# Editing a minibinder against thioredoxin Trx1

The target, thioredoxin Trx1 from Chaetothyriales: MGVHNLAEYVKYHQQKLRDEQARSSPTSTPSTPKSTPTKRKNNVNKLHSMTSYKTSVVEGSGDKIVVIDFFATWCGPCKVIAPAIVKMSDEEPYSEKVSFYKIDVDEAPDVAQELGIRAMPTFAIFKNGQKIDEVVGANERALRSKIDAAL

The starting 92-residue binder: DDYTVKIIVFDSLEELEKYLKKYKGSSSLYKLIPEDGNELYFNVGKGIVRDSDGRYSDINAIKRNNKFYLMIIDAKTPEIYSELWDEFLKIQ

The two are predicted to dock like this:
Amino acid sequence: MGVHNLAEYVKYHQQKLRDEQARSSPTSTPSTPKSTPTKRKNNVNKLHSMTSYKTSVVEGSGDKIVVIDFFATWCGPCKVIAPAIVKMSDEEPYSEKVSFYKIDVDEAPDVAQELGIRAMPTFAIFKNGQKIDEVVGANERALRSKIDAAL
Amino acid sequence: DDYTVKIIVFDSLEELEKYLKKYKGSSSLYKLIPEDGNELYFNVGKGIVRDSDGRYSDINAIKRNNKFYLMIIDAKTPEIYSELWDEFLKIQ
């Protein structure tokens, strides 16, 4: 059933997908708001620069575990998991014990490069100003498990 | 080439996982159902990877109409990737 249907499906979509000129008109604006969920506090704070990363994560984390969501605005899986991360940031014990940040890899490529981020989304986990673990891909269960292990 | 797209249809998650194991080595899928109700499956530990040639690759699946549609993308630019992703979500 599966593989022989590939050619029919791919042929149907190839006309739309091979039009690179239409691809130069990005659809980055028609998205739901990803940064302001209503009803709940959004405890995922965006960092914009190497300076803010160093101040908040390397030097200023205190006793908290830090989680950084490295994302890109064009990254479909990043958009899919983002609401789940916002919800997680408001849940106990994470609301009290974890500081959640996000970094757009296109806005702060120097931070992504310093930390070796090569895939999106990537969740980097810090303790005492040092990266101790990471989760690559949109895997909420793995993220919870690694945060729990770091607490 | 500016991109390649492969979409492979499976009747079951077991068949999809068997394909991934055979052609991509050992891998696991993670299910996520966002608020729009789409049943998405992400290949654990992969994410969207920018390779040494600067190209963007991704492997994900969506369950629709009791079938599993695996999309394997290799795109020259993030804009091409994003358009392919949006078209993938429109599978009927």

The site centres on the target's Trp74-Cys75-Gly76-Pro77 stretch and the adjoining helix, including Val80. The starting binder also reaches the target's Met120, its loop around Ala138 and its N-terminal region. All structures and outcomes here are computed, with no experiment behind them.

Each mutant is built on the best binder so far, called the parent sequence, and compared with it.

## 1. p.Arg50Gln/p.Tyr81Leu/p.Glu83Asn

This set is predicted to fall far below the parent sequence. No reliable pose emerges. In the parent, Tyr81 packs against target Trp74, while Arg50 and Glu83 only graze the target. Losing the aromatic ring is a plausible cause, though not an isolated one.

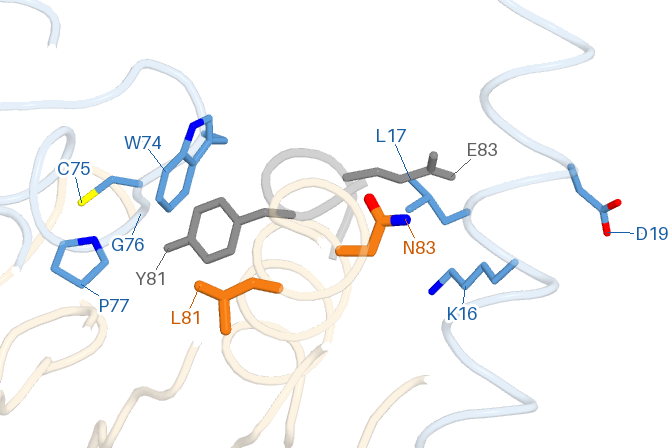
Edits p.Tyr81Leu/p.Glu83Asn with target Lys16, Leu17 and Trp74, showing old side chains in gray, new ones in orange and target residues in blue. Each close-up shows one of several predicted models, with close polar atoms joined by dashes; the text goes by what most predictions agree on, which may be fewer bonds.

## 2. p.Tyr3Trp/p.Pro78Val/p.Ile91Trp

With these edits, predicted affinity drops sharply. The parent's Tyr3 hydrogen-bonds to the backbone of target Gln14, Pro78 meets target Trp74, and Ile91 meets target Tyr9. Two bulky tryptophans may be hard to accommodate, but the mutant has no dependable pose to check.

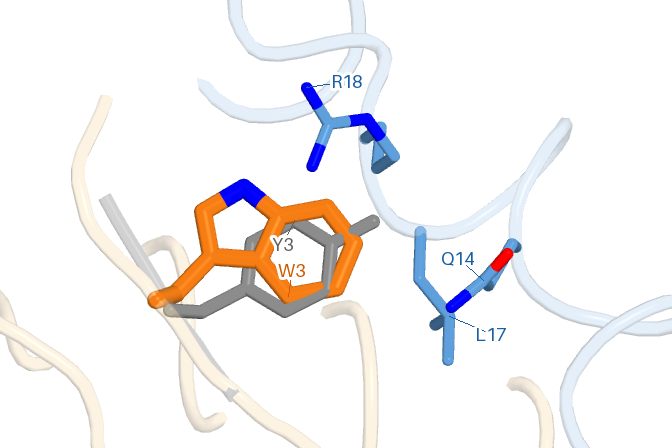
Edit p.Tyr3Trp, laid onto the parent's pose, with target Gln14, Leu17 and Arg18.

## 3. p.Gly47Leu/p.Glu79Gln/p.Trp85Thr

If these edits were made, the prediction is that binding would suffer badly. The complex cannot be placed with confidence. Threonine is probably too small to cover target Gly76 and Pro77 as Trp85 does, and leucine at loop position 47 could crowd the area around target Met120.

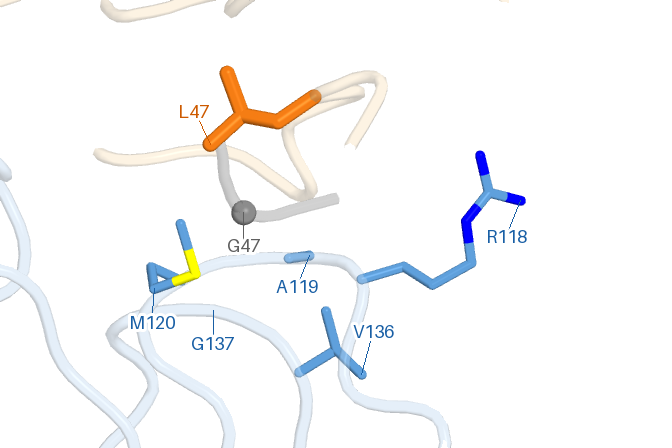
Edit p.Gly47Leu, laid onto the parent's pose, with target Ala119, Met120, Val136 and Gly137.

## 4. p.Tyr30Glu/p.Gly45Val/p.Trp85Phe

This set underperforms the parent sequence in the prediction. On strand 2, Glu30 gains a salt bridge to target Arg141 but loses the tyrosine's packing against target Ala138 and Glu140. Phe85 still covers target Gly76 and Pro77, and Val45 only brushes the target. The pose shifts, and the new charge pair apparently cannot offset the combined cost.

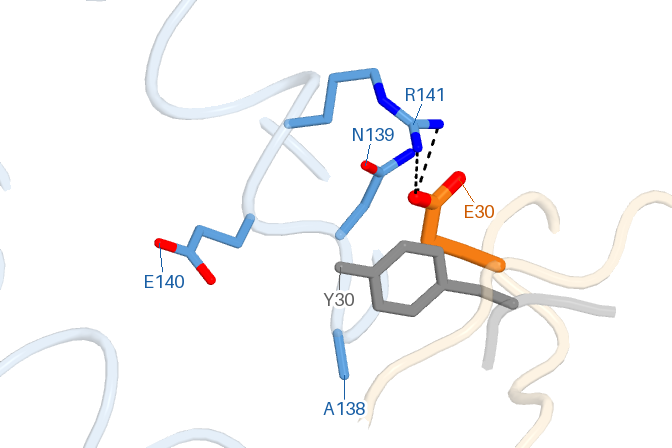
Edit p.Tyr30Glu with target Ala138, Asn139, Glu140 and Arg141.

## 5. p.Tyr81Ser

As a result of this edit, predicted affinity decreases. Tyr81, on helix 2, lies against target Trp74, whereas serine keeps no steady contact and the binder docks differently. This single edit suggests that the tyrosine's broad ring helps anchor the binder on the indole.

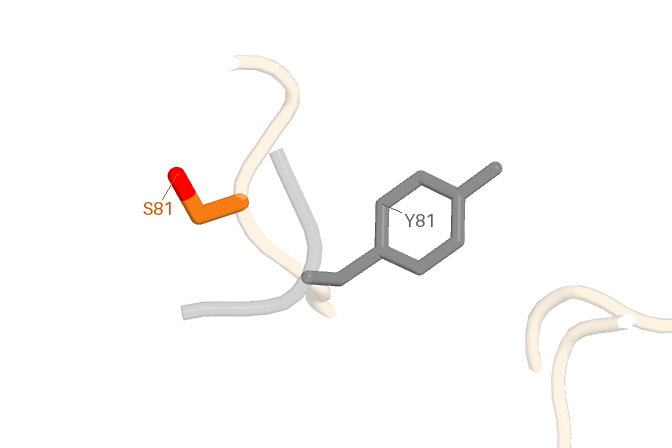
Edit p.Tyr81Ser, with the old binder laid onto the new pose and no target residue close enough to draw.

## 6. p.Ile8Phe/p.Val49Phe/p.Leu84Glu

Making these edits is expected to compromise binding severely. No trustworthy pose results. Val49 only skims target Arg118 and Ala119, and Ile8 and Leu84 have no steady target contact, so the contacts explain little. Added bulk or charge might disturb the binder's own fold.

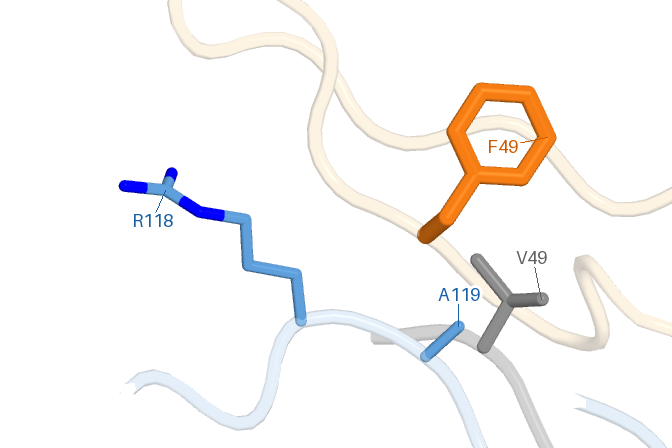
Edit p.Val49Phe with target Arg118 and Ala119.

## 7. p.Ser82Asn

This edit is predicted to trail the parent sequence by a wide margin. Ser82 sits against target Trp74. Asparagine instead hydrogen-bonds to target Lys79, and the pose shifts. The likely lesson is that this spot on helix 2 has little room, and a new hydrogen bond does not repay the lost fit.

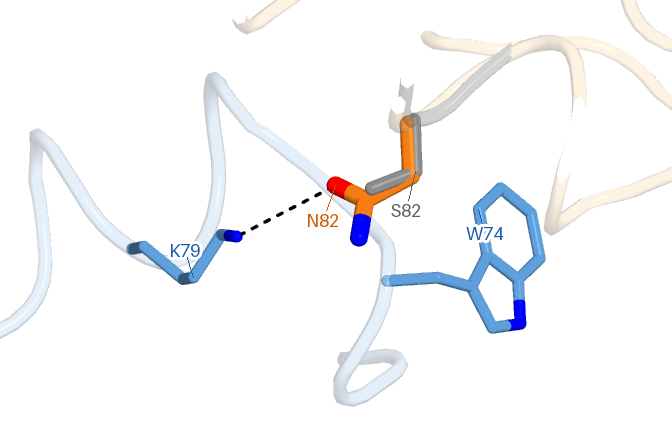
Edit p.Ser82Asn with target Trp74 and Lys79, the old binder laid onto the new pose.

## 8. p.Lys24Ser/p.Lys31Arg/p.Ile48Val

With these edits, predicted affinity increases, and the mutant becomes the parent sequence. Loop residue Val48 drops isoleucine's contact with target Cys75 but keeps target Trp74, Pro77 and the backbone hydrogen bond to Met120. Positions 24 and 31 make no steady target contact. The pose shifts, perhaps because valine fits more easily, but no edit can be credited alone.

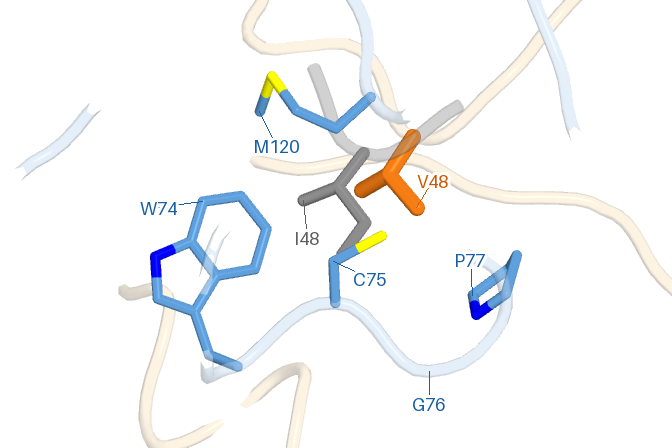
Edit p.Ile48Val with target Trp74, Cys75, Pro77 and Met120.

## 9. p.Tyr3His/p.Pro78Glu/p.Glu87Asp

If these edits were made, modelled binding would be much weaker. Position 78 loses target Trp74, position 87 loses target His13, and position 3 loses its faint contacts as the binder adopts another pose. Charged glutamate is probably a poor replacement for proline against an indole.

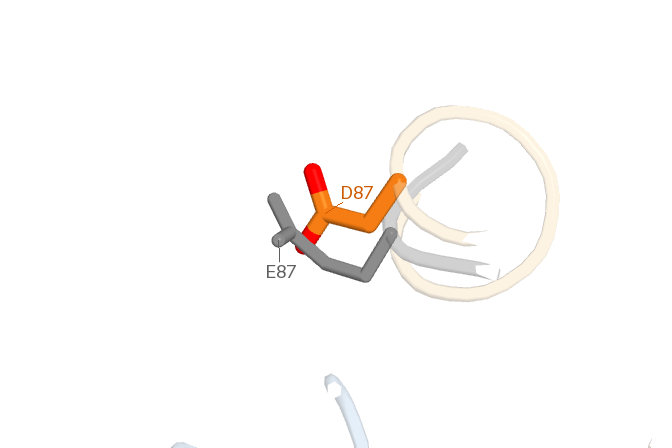
Edit p.Glu87Asp, with the old binder laid onto the new pose and no target residue near enough to show.

## 10. p.Asn60Ser/p.Asn66Gly/p.Ile73Val

This set is predicted to outperform the parent sequence and replaces it. Position 60 grazes target Pro77 before and after, and the other two have no steady target contact. The benefit may be indirect: in the shifted pose, Tyr30 hydrogen-bonds to the backbone of target Asn139 and Val48 reaches target Cys75, while strand 1 loses some packing.

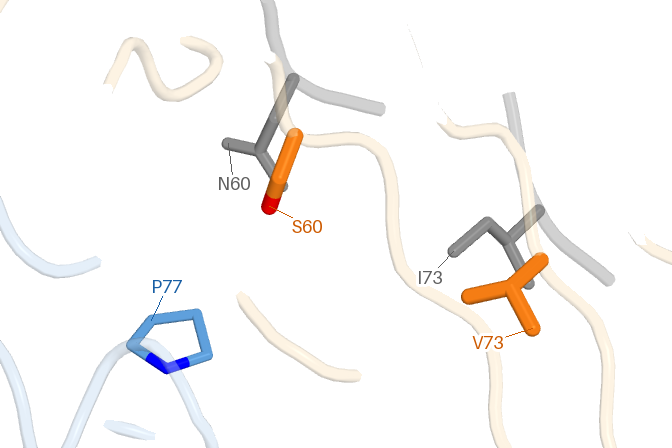
Edits p.Asn60Ser/p.Ile73Val with target Pro77.

## 11. p.Ile8Met/p.Glu35Tyr/p.Pro78Phe

As a result of these edits, predicted affinity falls steeply. Tyr35 loses the glutamate's salt bridge to target Arg40, and Phe78 loses target Trp74. Met8 finds target Ala119, but in a different pose. Mutants replacing Pro78 have fared badly with three quite different side chains, though always alongside other edits.

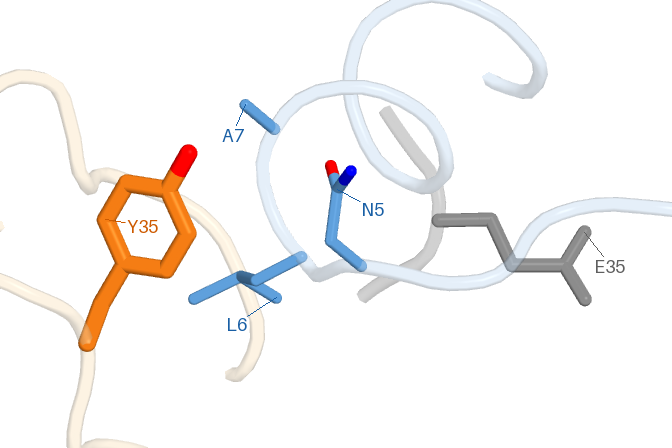
Edit p.Glu35Tyr with target Asn5, Leu6 and Ala7, the old binder laid onto the new pose.

## 12. p.Pro34Asp

Making this edit is expected to improve binding, so it is carried forward. Asp34 packs against target Val80, as proline did. The pose shifts: Leu32 gains target Ala138, and Tyr30 trades hydrogen bonds to the target backbone for packing against target Glu140 and Arg141. Aspartate has no obvious attraction to valine, so removing proline's constraint on strand 2 may be what helps.

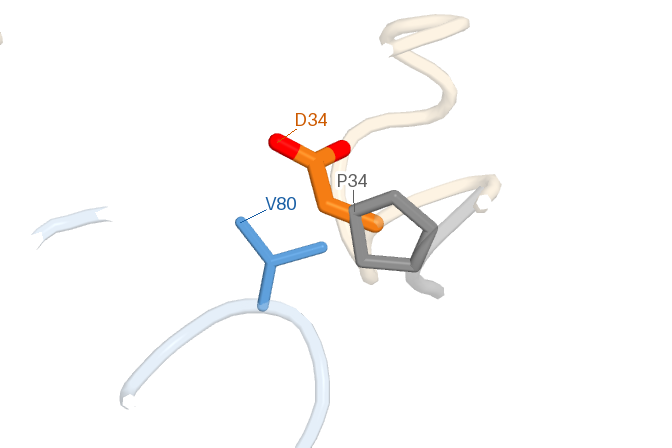
Edit p.Pro34Asp with target Val80.

## 13. p.Ile7Leu/p.Glu35Asp/p.Ser82Ala

This set roughly matches the parent sequence in the prediction and is not kept. Leu7 gains packing against target Leu6 and Val10, while Asp35 and Ala82 loosen their contacts with target Pro83 and Trp74, respectively. Gains and losses may cancel. The tolerance of alanine fits a preference for small residues at 82.

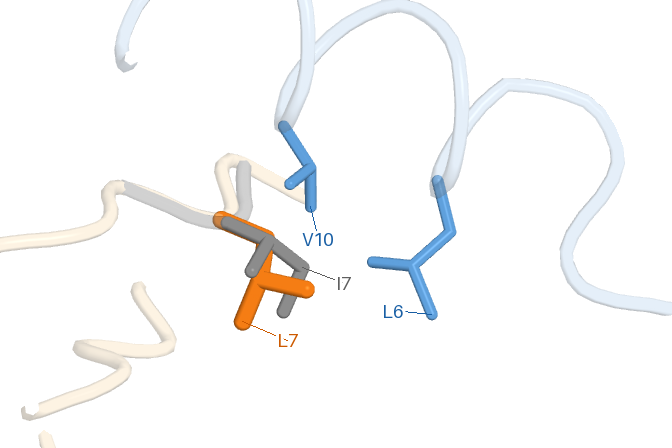
Edit p.Ile7Leu with target Leu6 and Val10, the old binder laid onto the new pose.

## 14. p.Asp34Ile/p.Ser82Val/p.Leu84Phe

With these edits, predicted affinity decreases greatly. Ile34 and Val82 retain target Val80 and Trp74, respectively, and Phe84 gains target Leu6. However, the pose shifts, Leu32 leaves target Ala138, and Glu35 leaves target Pro83. Branched valine may crowd position 82. Simply lacking proline at 34 is evidently not enough.

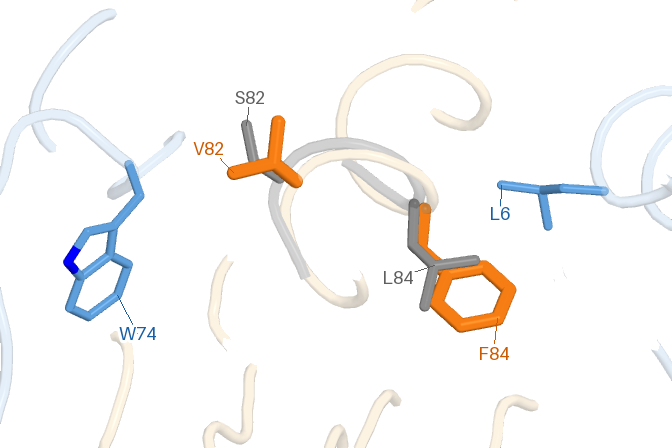
Edits p.Ser82Val/p.Leu84Phe with target Trp74 and Leu6, the old binder laid onto the new pose.

## 15. p.Val9Trp/p.Leu32Ile/p.Glu87Met

If these edits were made, computed binding would be heavily compromised. Trp9 loses target His4, Ile32 keeps target Val80 and Ile81 but loses Ala138, and Met87 only brushes target His13. All three thin their contacts as the pose shifts, suggesting that hydrophobicity cannot substitute for shape.

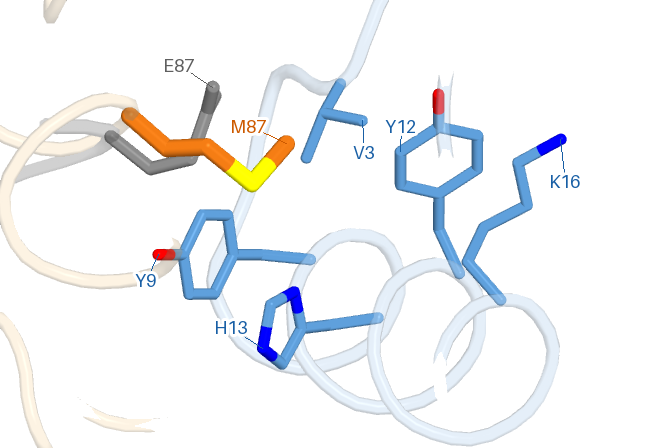
Edit p.Glu87Met with target Tyr9, Tyr12 and His13.

## 16. p.Ser52Thr/p.Glu83Gln/p.Glu87Leu

This set is predicted to be about level with the parent sequence, which stays. On helix 2, Gln83 hydrogen-bonds to target Gln14 and packs against its Leu17, while Leu87 spreads over target Tyr9, Val10 and His13. Thr52 loses only a faint contact with target Arg118. Extra contact with the target's N-terminal helix seems to buy little.

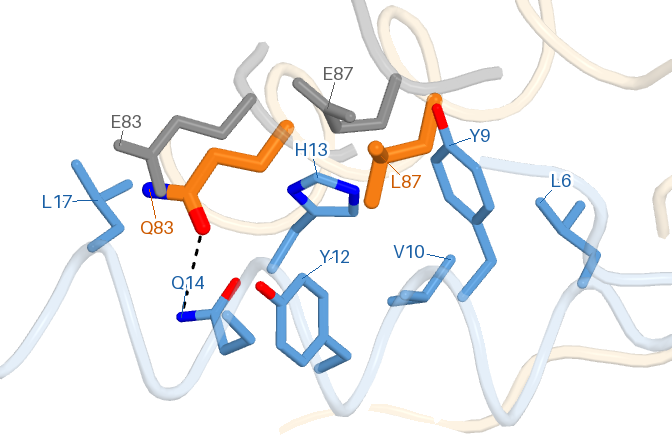
Edits p.Glu83Gln/p.Glu87Leu with target Tyr9, Val10, His13, Gln14 and Leu17.

## 17. p.Asn43Val

With this edit, predicted affinity holds about steady, and the parent sequence is retained. Neither side chain at this strand 3 position makes steady target contact. In the shifted pose, Tyr30 swaps packing for hydrogen bonds to the backbone of target Ala138 and Asn139, and Phe42 loses target Val80. The exchange appears neutral.

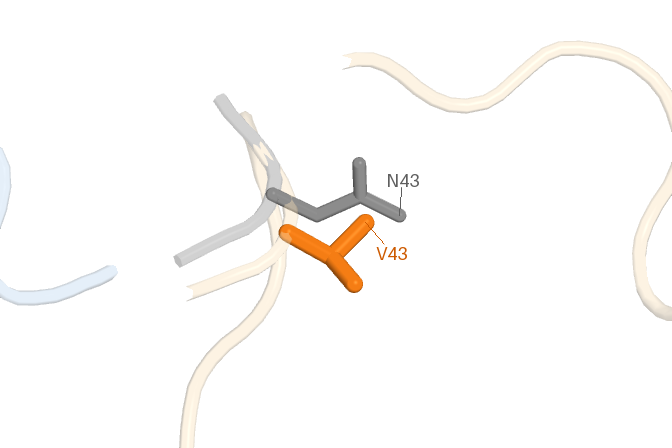
Edit p.Asn43Val, with no target residue close enough to draw.

## What this target wants

The best design is mutant 12, which carries p.Lys24Ser/p.Lys31Arg/p.Pro34Asp/p.Ile48Val/p.Asn60Ser/p.Asn66Gly/p.Ile73Val. It has a confidently modelled interface and is predicted to bind far better than the start.

Its sequence: DDYTVKIIVFDSLEELEKYLKKYSGSSSLYRLIDEDGNELYFNVGKGVVRDSDGRYSDISAIKRNGKFYLMIVDAKTPEIYSELWDEFLKIQ

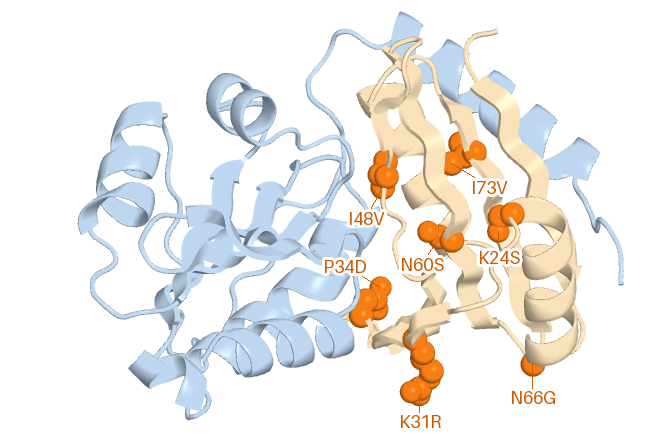
The final complex, with the target pale blue, the binder pale orange and side chains that differ from the start as orange spheres.

The predictions favor a close-fitting pocket for target Trp74, built from binder Val48, Tyr56, Pro78, Tyr81 and Ser82. Single edits support a large ring at 81 and a small side chain at 82. Beside it, aromatic Trp85 covers target Gly76 and Pro77.

Hydrophobic Leu32, Leu40 and Phe42 surround target Val80, with aspartate preferred to proline at 34 and Tyr30 lying along target Asn139 to Arg141. Binder Lys46, Val48 and Arg50 pair backbone to backbone with target Gly137, Met120 and Arg118, respectively.

The predictions argue against shrinking Tyr81 or enlarging Ser82. Less certainly, because those edits came in groups, they discourage replacing Pro78, removing the ring at 85 and adding bulk at 47 or 49. They favor preserving the fit around target Trp74 and Pro77 over collecting contacts at the rim.